# Tuning a nanobody against a bacterial PIN domain protein, one mutation at a time

The starting design was a 112-residue nanobody (VHH), modelled against a bacterial PIN domain-containing protein. All the structures and outcomes described here came from computation, and none was measured.

Target sequence: MSEIIFADTSFLIAFYNKKDDKHPTARLLVQNLIHQQTSVAFIITDYIFDETLTTVMRQGGKNLAVDIARKIYESPSIKIFPIDSEIFNLSYDMFINYRDQMWSFTDCTSFCFLRRYKDALKVAAFDRHFIAAGFHVIPEIQS

Starting nanobody: EVQLVESGGGLVQAGGSLRLSCVASGIRYNSYELAWYRQPPGNERDWVATIFVDFALYADSVKGRFTVSRDNAKNTLYLQMNSLEPEDTATYYCWDNNTQIWGQGTLVTVSS

Predicted starting complex, target first:
Amino acid sequence: MSEIIFADTSFLIAFYNKKDDKHPTARLLVQNLIHQQTSVAFIITDYIFDETLTTVMRQGGKNLAVDIARKIYESPSIKIFPIDSEIFNLSYDMFINYRDQMWSFTDCTSFCFLRRYKDALKVAAFDRHFIAAGFHVIPEIQS
Amino acid sequence: EVQLVESGGGLVQAGGSLRLSCVASGIRYNSYELAWYRQPPGNERDWVATIFVDFALYADSVKGRFTVSRDNAKNTLYLQMNSLEPEDTATYYCWDNNTQIWGQGTLVTVSS
Repeated sequence: MSEIIFADTSFLIAFYNKKDDKHPTARLLVQNLIHQQTSVAFIITDYIFDETLTTVMRQGGKNLAVDIARKIYESPSIKIFPIDSEIFNLSYDMFINYRDQMWSFTDCTSFCFLRRYKDALKVAAFDRHFIAAGFHVIPEIQS
Repeated sequence: EVQLVESGGGLVQAGGSLRLSCVASGIRYNSYELAWYRQPPGNERDWVATIFVDFALYADSVKGRFTVSRDNAKNTLYLQMNSLEPEDTATYYCWDNNTQIWGQGTLVTVSS
């Protein structure tokens, strides 16, 4: 059995940064997926890759960001997809038209990327914006 | 309505190669996650390979021997099977995760 999961910035930071409050949760999610599945892979966009490294650098410095960059970039279980011009233009339209949503441009690129693939890809995230946008988010939020 | 039709199965000697095809039909067909499964005689259906866009995953038993690929212009999914072993004998099915539809299967028999 295979499982392909989209990973948001919040999940990647939690998974790779030991100091993140969600680190144990992110690690456990992956452990449980591996136990239940024969093969698990994550997909991210280049915008998510950029946002992850920029955020980690600000939080914990350049050396930590380089270490995490190498782990993500060299992982055979993570595929980085470039945002193409079609998704970029759709993201711009979403960004300017949804004025009442606090979605970043990166959020919009992620939403438009996910909506191109009409299958219900699971999204690994701790950010509620993905739930608000109607995606199937893991880990499932407990009240 | 979407239909999947596999072809390319047959009898092959151990060590040989086959290429399976899965052609999808249907108005406005567009699928990004496709897979190959196989069902050995008298056994359950086992996962073989998945392709998401151009990113492929393989079961350990076929890594290095099988290659999944797709031709979007022809709505066709391929499975190139090399270094075939008798244990690869099965009915091979394609699976479309978008539509949740199976093909009818193509039989591959690998003789020793």

Residues are numbered sequentially along each chain, not by an antibody numbering scheme.

The nanobody sat with CDR2 against a largely hydrophobic patch formed by the target's strands and a neighbouring helix. Its F52 lay among target I4, I43, F81, Y117 and L121, with V53 alongside, touching target F81 and Y117. Nanobody F55 covered target A41, I43 and K79, and L57 met target I4 and A41. Near the target's N-terminus, nanobody T50 hydrogen-bonded to target S2, while framework residue W47 rested against target M1, S2 and S39. From CDR1, Y32 reached the target's helical R116 and Y117.

Each variant was compared with the parent sequence, meaning the best design up to that point. Mutations always refer to the nanobody.

## 1. N98Y

The N98Y variant ranked far worse than the parent sequence. In CDR3, N98 had made no lasting contact with the target, yet with tyrosine there the complex could not be modelled reliably. A large aromatic ring may have been hard to accommodate at the edge of the interface, but the contacts did not reveal the cause.

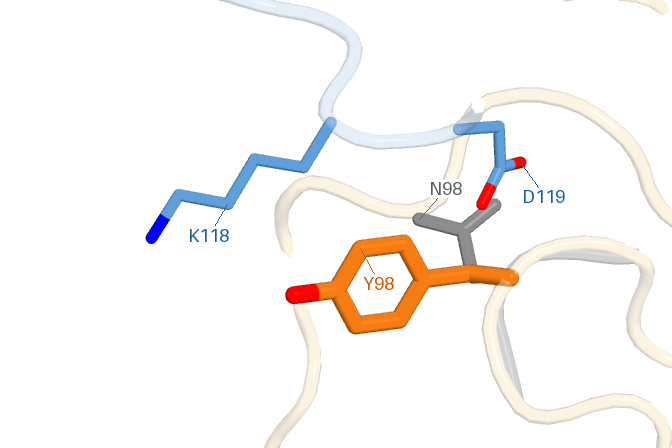
N98Y, overlaid on the parent's pose near target K118 and D119, with the old side chain in gray, the new one in orange and target residues in blue. Here and below, any dashes link polar atoms that lie close in one sampled model; the discussion ignores those that don't recur across predictions.

## 2. T50I

T50I, in CDR2, was expected to reduce affinity sharply. The threonine had hydrogen-bonded to target S2, and the variant had no dependable binding pose. Isoleucine keeps threonine's branched shape but is larger and lacks the hydroxyl, so the position probably needed a compact side chain with a polar group for the serine.

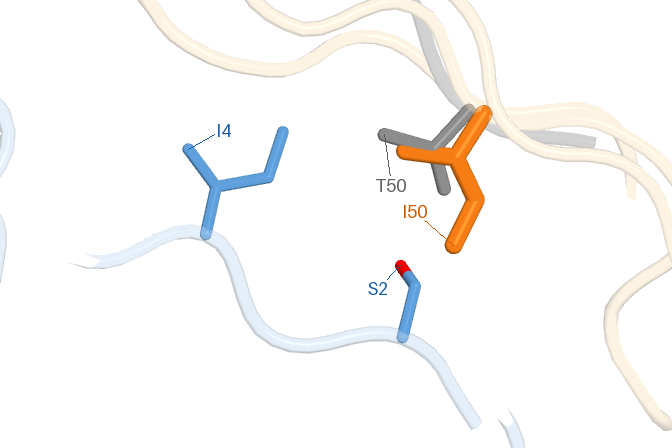
T50I, overlaid on the parent's pose, with target S2 and I4.

## 3. V53P

With V53P, the design ranked much worse. This CDR2 valine had nestled against the rings of target F81 and Y117, whereas the proline variant could not be placed on the target with confidence. Proline restricts the backbone and removes its amide hydrogen, which may have distorted the loop that also presented nanobody F52 and F55.

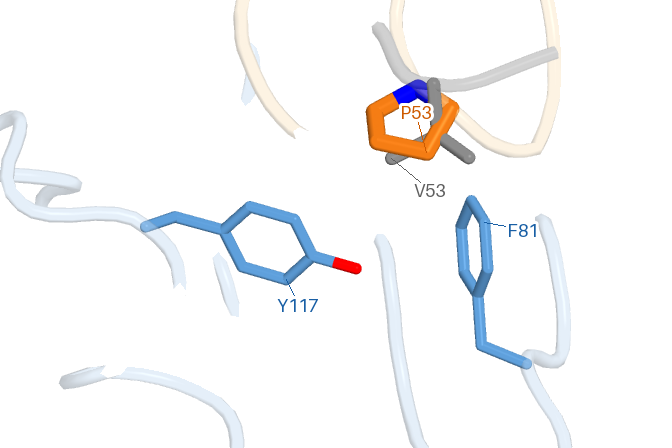
V53P, overlaid on the parent's pose, with target F81 and Y117.

## 4. E33M

E33M, in CDR1, ranked better than the parent sequence. The glutamate had only grazed target I4 and L121, while methionine made a firm contact with L121. A carboxylate beside these nonpolar residues risks losing water without gaining a partner, so a flexible hydrophobic side chain was plausibly the better match.

Nearby contacts shifted as well. Nanobody F55 picked up target F81, and nanobody L57 gained target S39 while losing I4. E33M was carried forward in the new parent sequence.

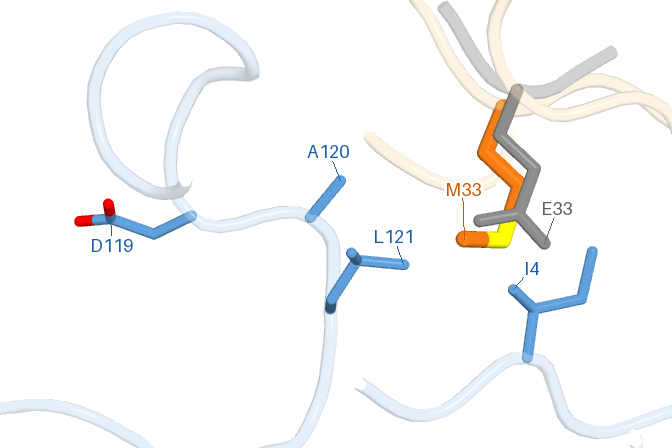
E33M with target I4, D119, A120 and L121.

## 5. L57D

L57D was predicted to reduce affinity greatly. In the parent sequence, this CDR2 leucine lay against target S39 and A41. Aspartate formed a hydrogen bond to S39 but gave up the nonpolar contacts. That bond probably could not repay the cost of placing a charge at the border of a hydrophobic patch.

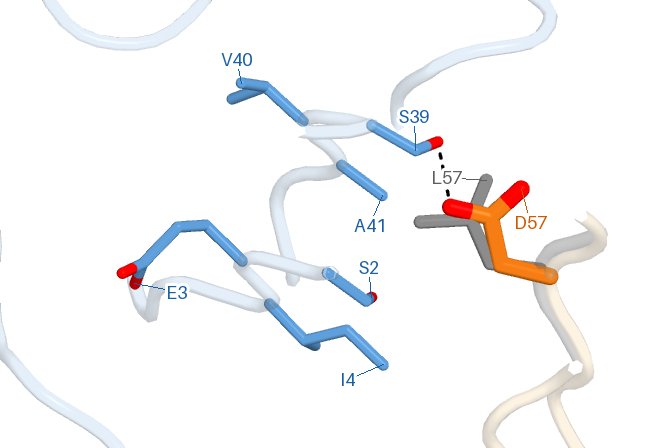
L57D with target S2, E3, I4, S39, V40 and A41.

## 6. T50N

The T50N variant ranked worse than the parent sequence. Asparagine preserved the hydrogen bond to target S2, although nanobody F55 lost its contact with target F81. Keeping the bond was therefore not enough. Taken with T50I, this suggested that threonine's small size and its hydroxyl both mattered, and that the longer amide disturbed the fit of CDR2.

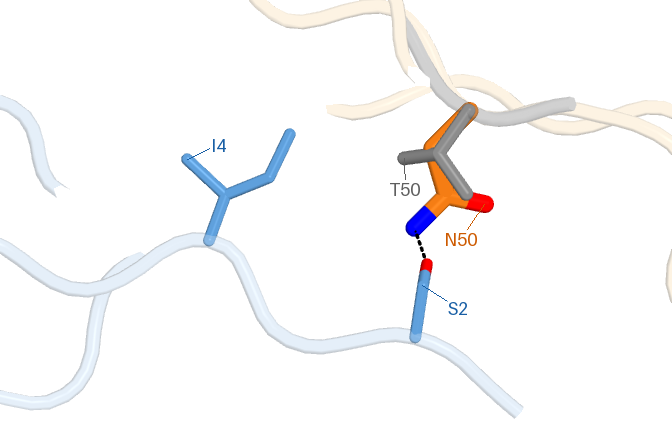
T50N with target S2 and I4.

## 7. L57I

L57I was expected to enhance affinity. Leucine had touched target S39 and A41, while isoleucine kept A41 and exchanged the polar S39 for the hydrophobic I4. The two side chains are isomers, so the gain probably came from shape. Branching closer to the backbone seemed to direct the nonpolar surface toward a more suitable partner, restoring the I4 contact lost with E33M.

The mutation was kept, and the parent sequence now carried E33M/L57I.

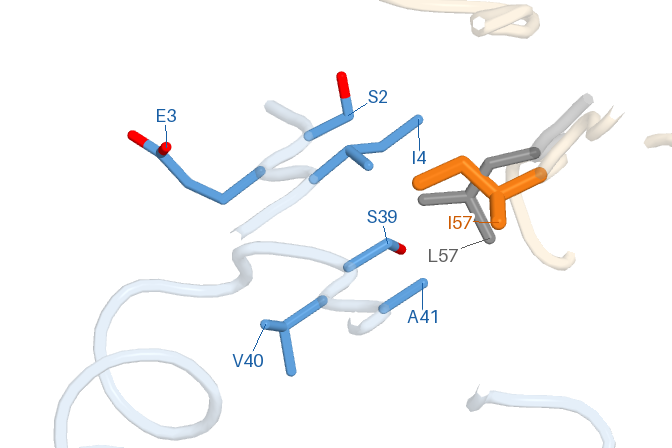
L57I with target S2, E3, I4, S39, V40 and A41.

## 8. I57N

With I57N, the ranking became far worse. Like isoleucine, asparagine touched target I4 and A41. It also lay against target S39, hydrogen-bonded to that residue, and formed bonds to the backbone of target E3 and S39. Elsewhere, nanobody F55 gained target I4, and the backbone of nanobody Y58 bonded to target S39.

These extra contacts did not explain the outcome. One possibility is that the polar groups merely traded bonds to water for bonds to protein, while the hydrophobic patch lost a well-matched cover.

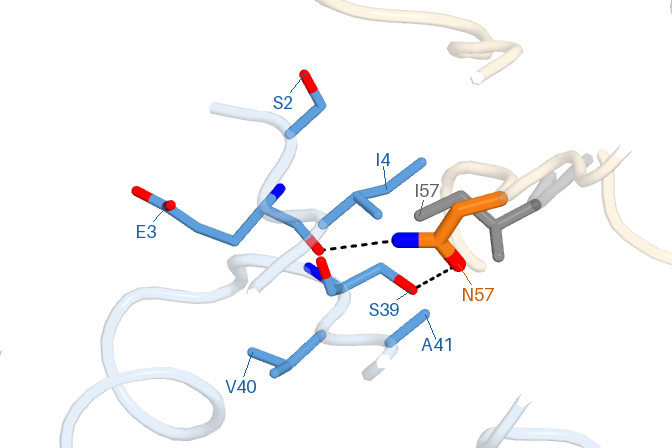
I57N with target S2, E3, I4, S39, V40 and A41.

## 9. F52L

F52L was expected to reduce affinity by a wide margin. The phenylalanine had occupied the centre of the interface, surrounded by target I4, I43, F81, Y117 and L121. With leucine, no trustworthy pose emerged. Leucine is also hydrophobic, but it probably lacked the reach and flat face needed to engage both the aliphatic and the aromatic residues of this site.

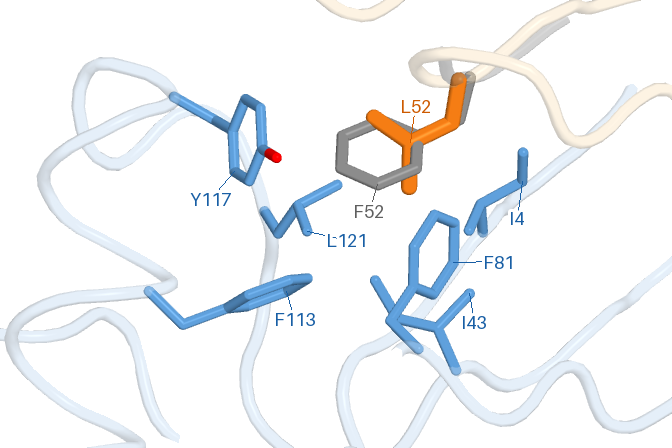
F52L with target I4, I43, F81, F113, Y117 and L121.

## 10. I57Y

The I57Y variant ranked far worse than the parent sequence. Tyrosine retained isoleucine's contacts with target I4 and A41, spread onto S2 and S39, and hydrogen-bonded to target S2 and the backbone of E3. Again, a richer set of contacts did not account for the result. The ring may have been too bulky, with a polar tip that intruded near target S2, already the partner of nanobody W47 and T50.

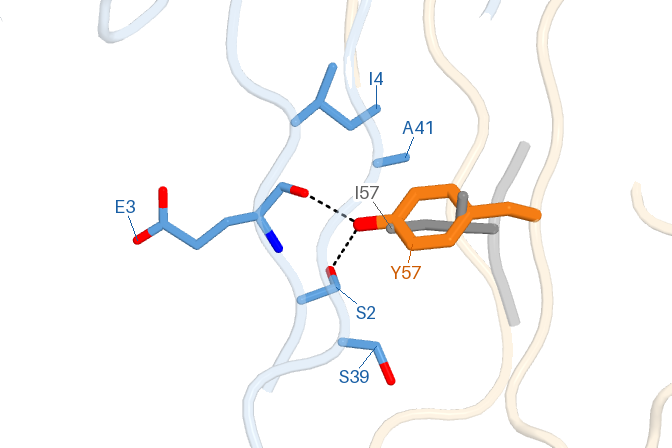
I57Y with target S2, E3, I4, S39 and A41.

## 11. F52V

For F52V, the prediction was a steep reduction in affinity. Where phenylalanine had bridged target I4, I43, F81, Y117 and L121, valine left the nanobody without a well-defined position on the target. Being smaller even than leucine, it would presumably leave much of the central space empty. Both replacements suggested that hydrophobicity alone was insufficient here.

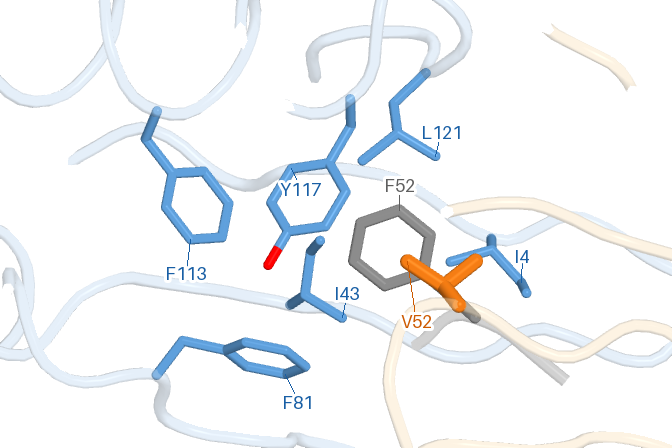
F52V with target I4, I43, F81, F113, Y117 and L121.

## 12. I57T

I57T ranked worse than the parent sequence. Isoleucine's solid contacts with target I4 and A41 gave way to glancing ones with S2, I4, S39 and A41. Threonine shares the branching near the backbone, but it is shorter and more polar. Across the variants at position 57, the best fit appeared to be a fully nonpolar, medium-sized side chain that could reach target I4.

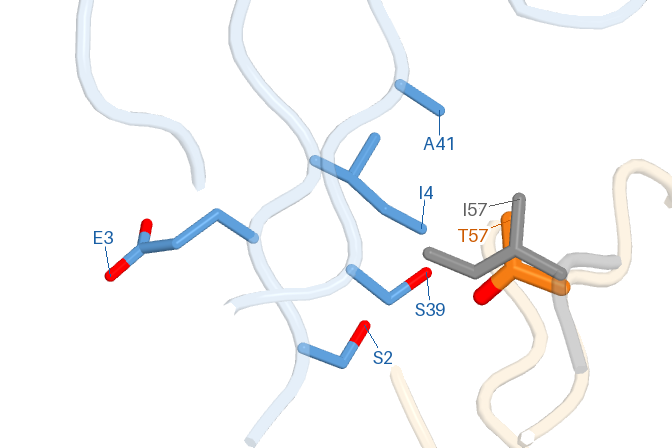
I57T with target S2, E3, I4, S39 and A41.

## 13. F55I

F55I, in CDR2, was expected to reduce affinity substantially. Phenylalanine had stretched across target A41, I43 and K79. Isoleucine kept I43 and K79 and touched F81, but it no longer met A41. A broad ring probably covered this strand surface, including the hydrocarbon part of the lysine, better than a compact branched side chain could.

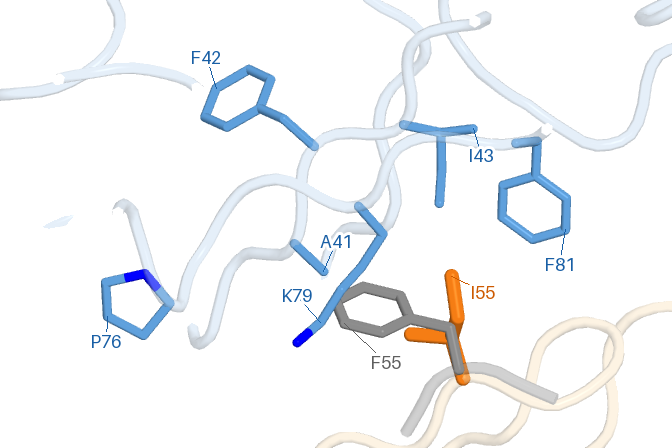
F55I with target A41, F42, I43, P76, K79 and F81.

## 14. N98E

The N98E variant ranked about the same as the parent sequence. In this parent, the CDR3 asparagine just brushed target K118. Glutamate formed a salt bridge with that lysine, and the backbone of nanobody N30 gained a hydrogen bond to it too. Exposed salt bridges often add little because water already solvates both charges well, which may have been the case here. The mutation was not kept.

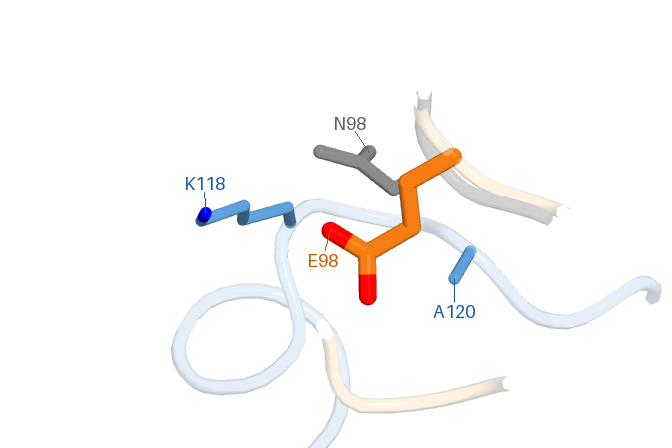
N98E with target K118 and A120.

## 15. Y32H

Y32H left the expected affinity essentially unchanged. The CDR1 tyrosine had leaned on target Y117, whereas histidine made no persistent contact. Meanwhile, nanobody M33 gained target I4, and nanobody F52 gained target F113. Either the tyrosine contact contributed little, or these adjustments offset its loss. The parent sequence retained Y32.

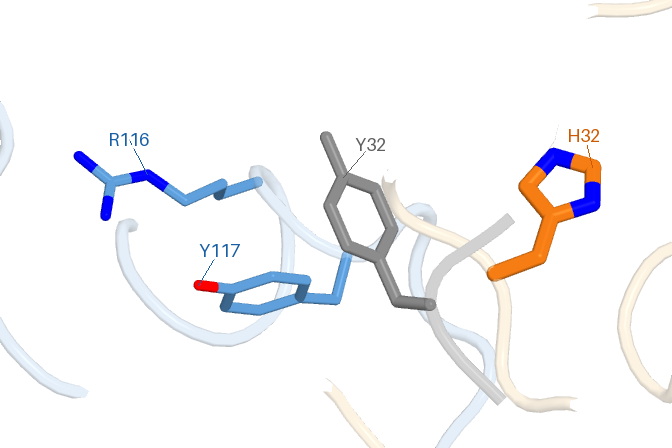
Y32H with target R116 and Y117.

## 16. R28E

With R28E, the design ranked level with the parent sequence. Neither arginine nor glutamate at this CDR1 position held a contact with the target. Tolerance of a full charge reversal suggested that the side chain lay outside the working interface. R28 stayed in place.

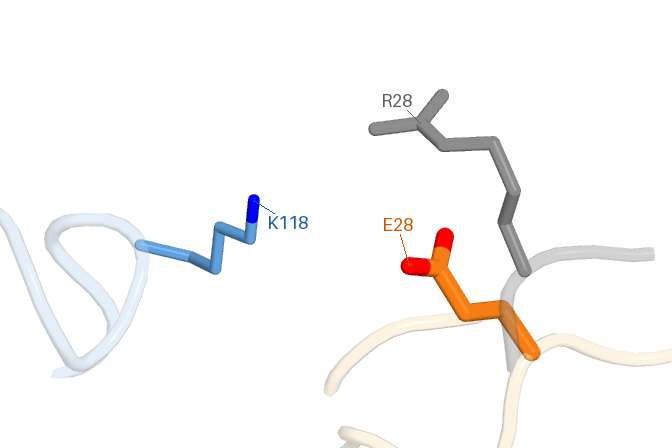
R28E with target K118.

## 17. N98V

N98V was expected neither to enhance nor to reduce affinity appreciably. Asparagine's faint contact with target K118 became an equally faint one between valine and target A120. Position 98 thus accepted polar, charged and small nonpolar side chains. Only tyrosine, tested in the starting design, had been unfavourable, possibly because of its bulk. N98V was not carried forward.

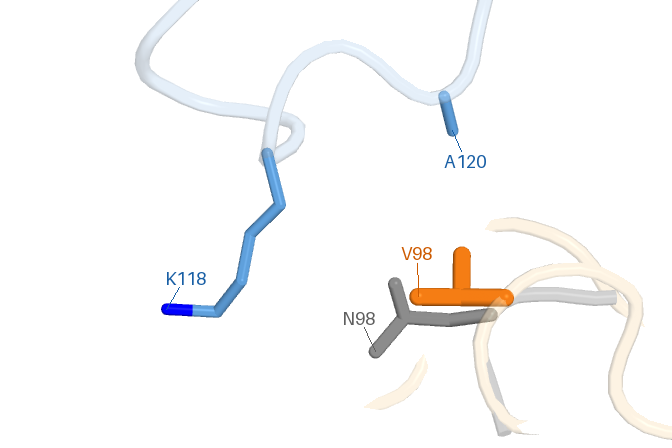
N98V with target K118 and A120.

## The final design

The best design overall was E33M/L57I. It ranked far better than the starting nanobody, and its interface was predicted with confidence.

Final nanobody: EVQLVESGGGLVQAGGSLRLSCVASGIRYNSYMLAWYRQPPGNERDWVATIFVDFAIYADSVKGRFTVSRDNAKNTLYLQMNSLEPEDTATYYCWDNNTQIWGQGTLVTVSS

Nanobody M33 rested against target L121, and I57 against target I4 and A41. The central contacts of nanobody F52, V53 and F55 were preserved, and its Y32 still met target Y117. Both W47 and T50 hydrogen-bonded to target S2.

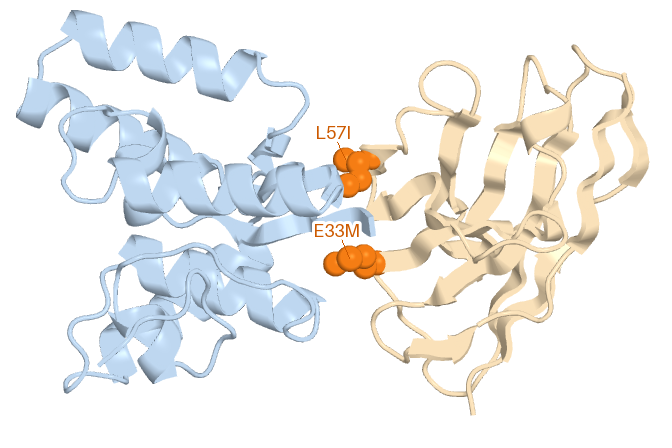
The whole final complex, with the target in pale blue, the nanobody in pale orange and the E33M and L57I side chains as orange spheres.

## What this target wants from a binder

The predictions favoured a closely fitted hydrophobic surface built mainly from CDR2. At nanobody position 52, they preferred a phenylalanine ring among target I4, I43, F81, Y117 and L121, and at 55, another across target A41, I43 and K79. Valine at 53 suited target F81 and Y117. Around this core, methionine was favoured over glutamate at 33, beside target L121, and isoleucine was the best residue tried at 57, against target I4 and A41. Position 50 called for threonine's compact hydroxyl-bearing side chain next to target S2. Nanobody W47 also lay in the interface, but it was never varied.

The predictions disfavoured smaller aliphatic replacements for either phenylalanine, proline at 53, larger side chains at 50, and polar, charged or bulky ones at 57. Nanobody positions 28, 32 and 98 were more forgiving, apart from tyrosine at 98, but yielded no gain. Added hydrogen bonds and a salt bridge did not raise the ranking, whereas better-matched nonpolar side chains at the borders of the hydrophobic patch did.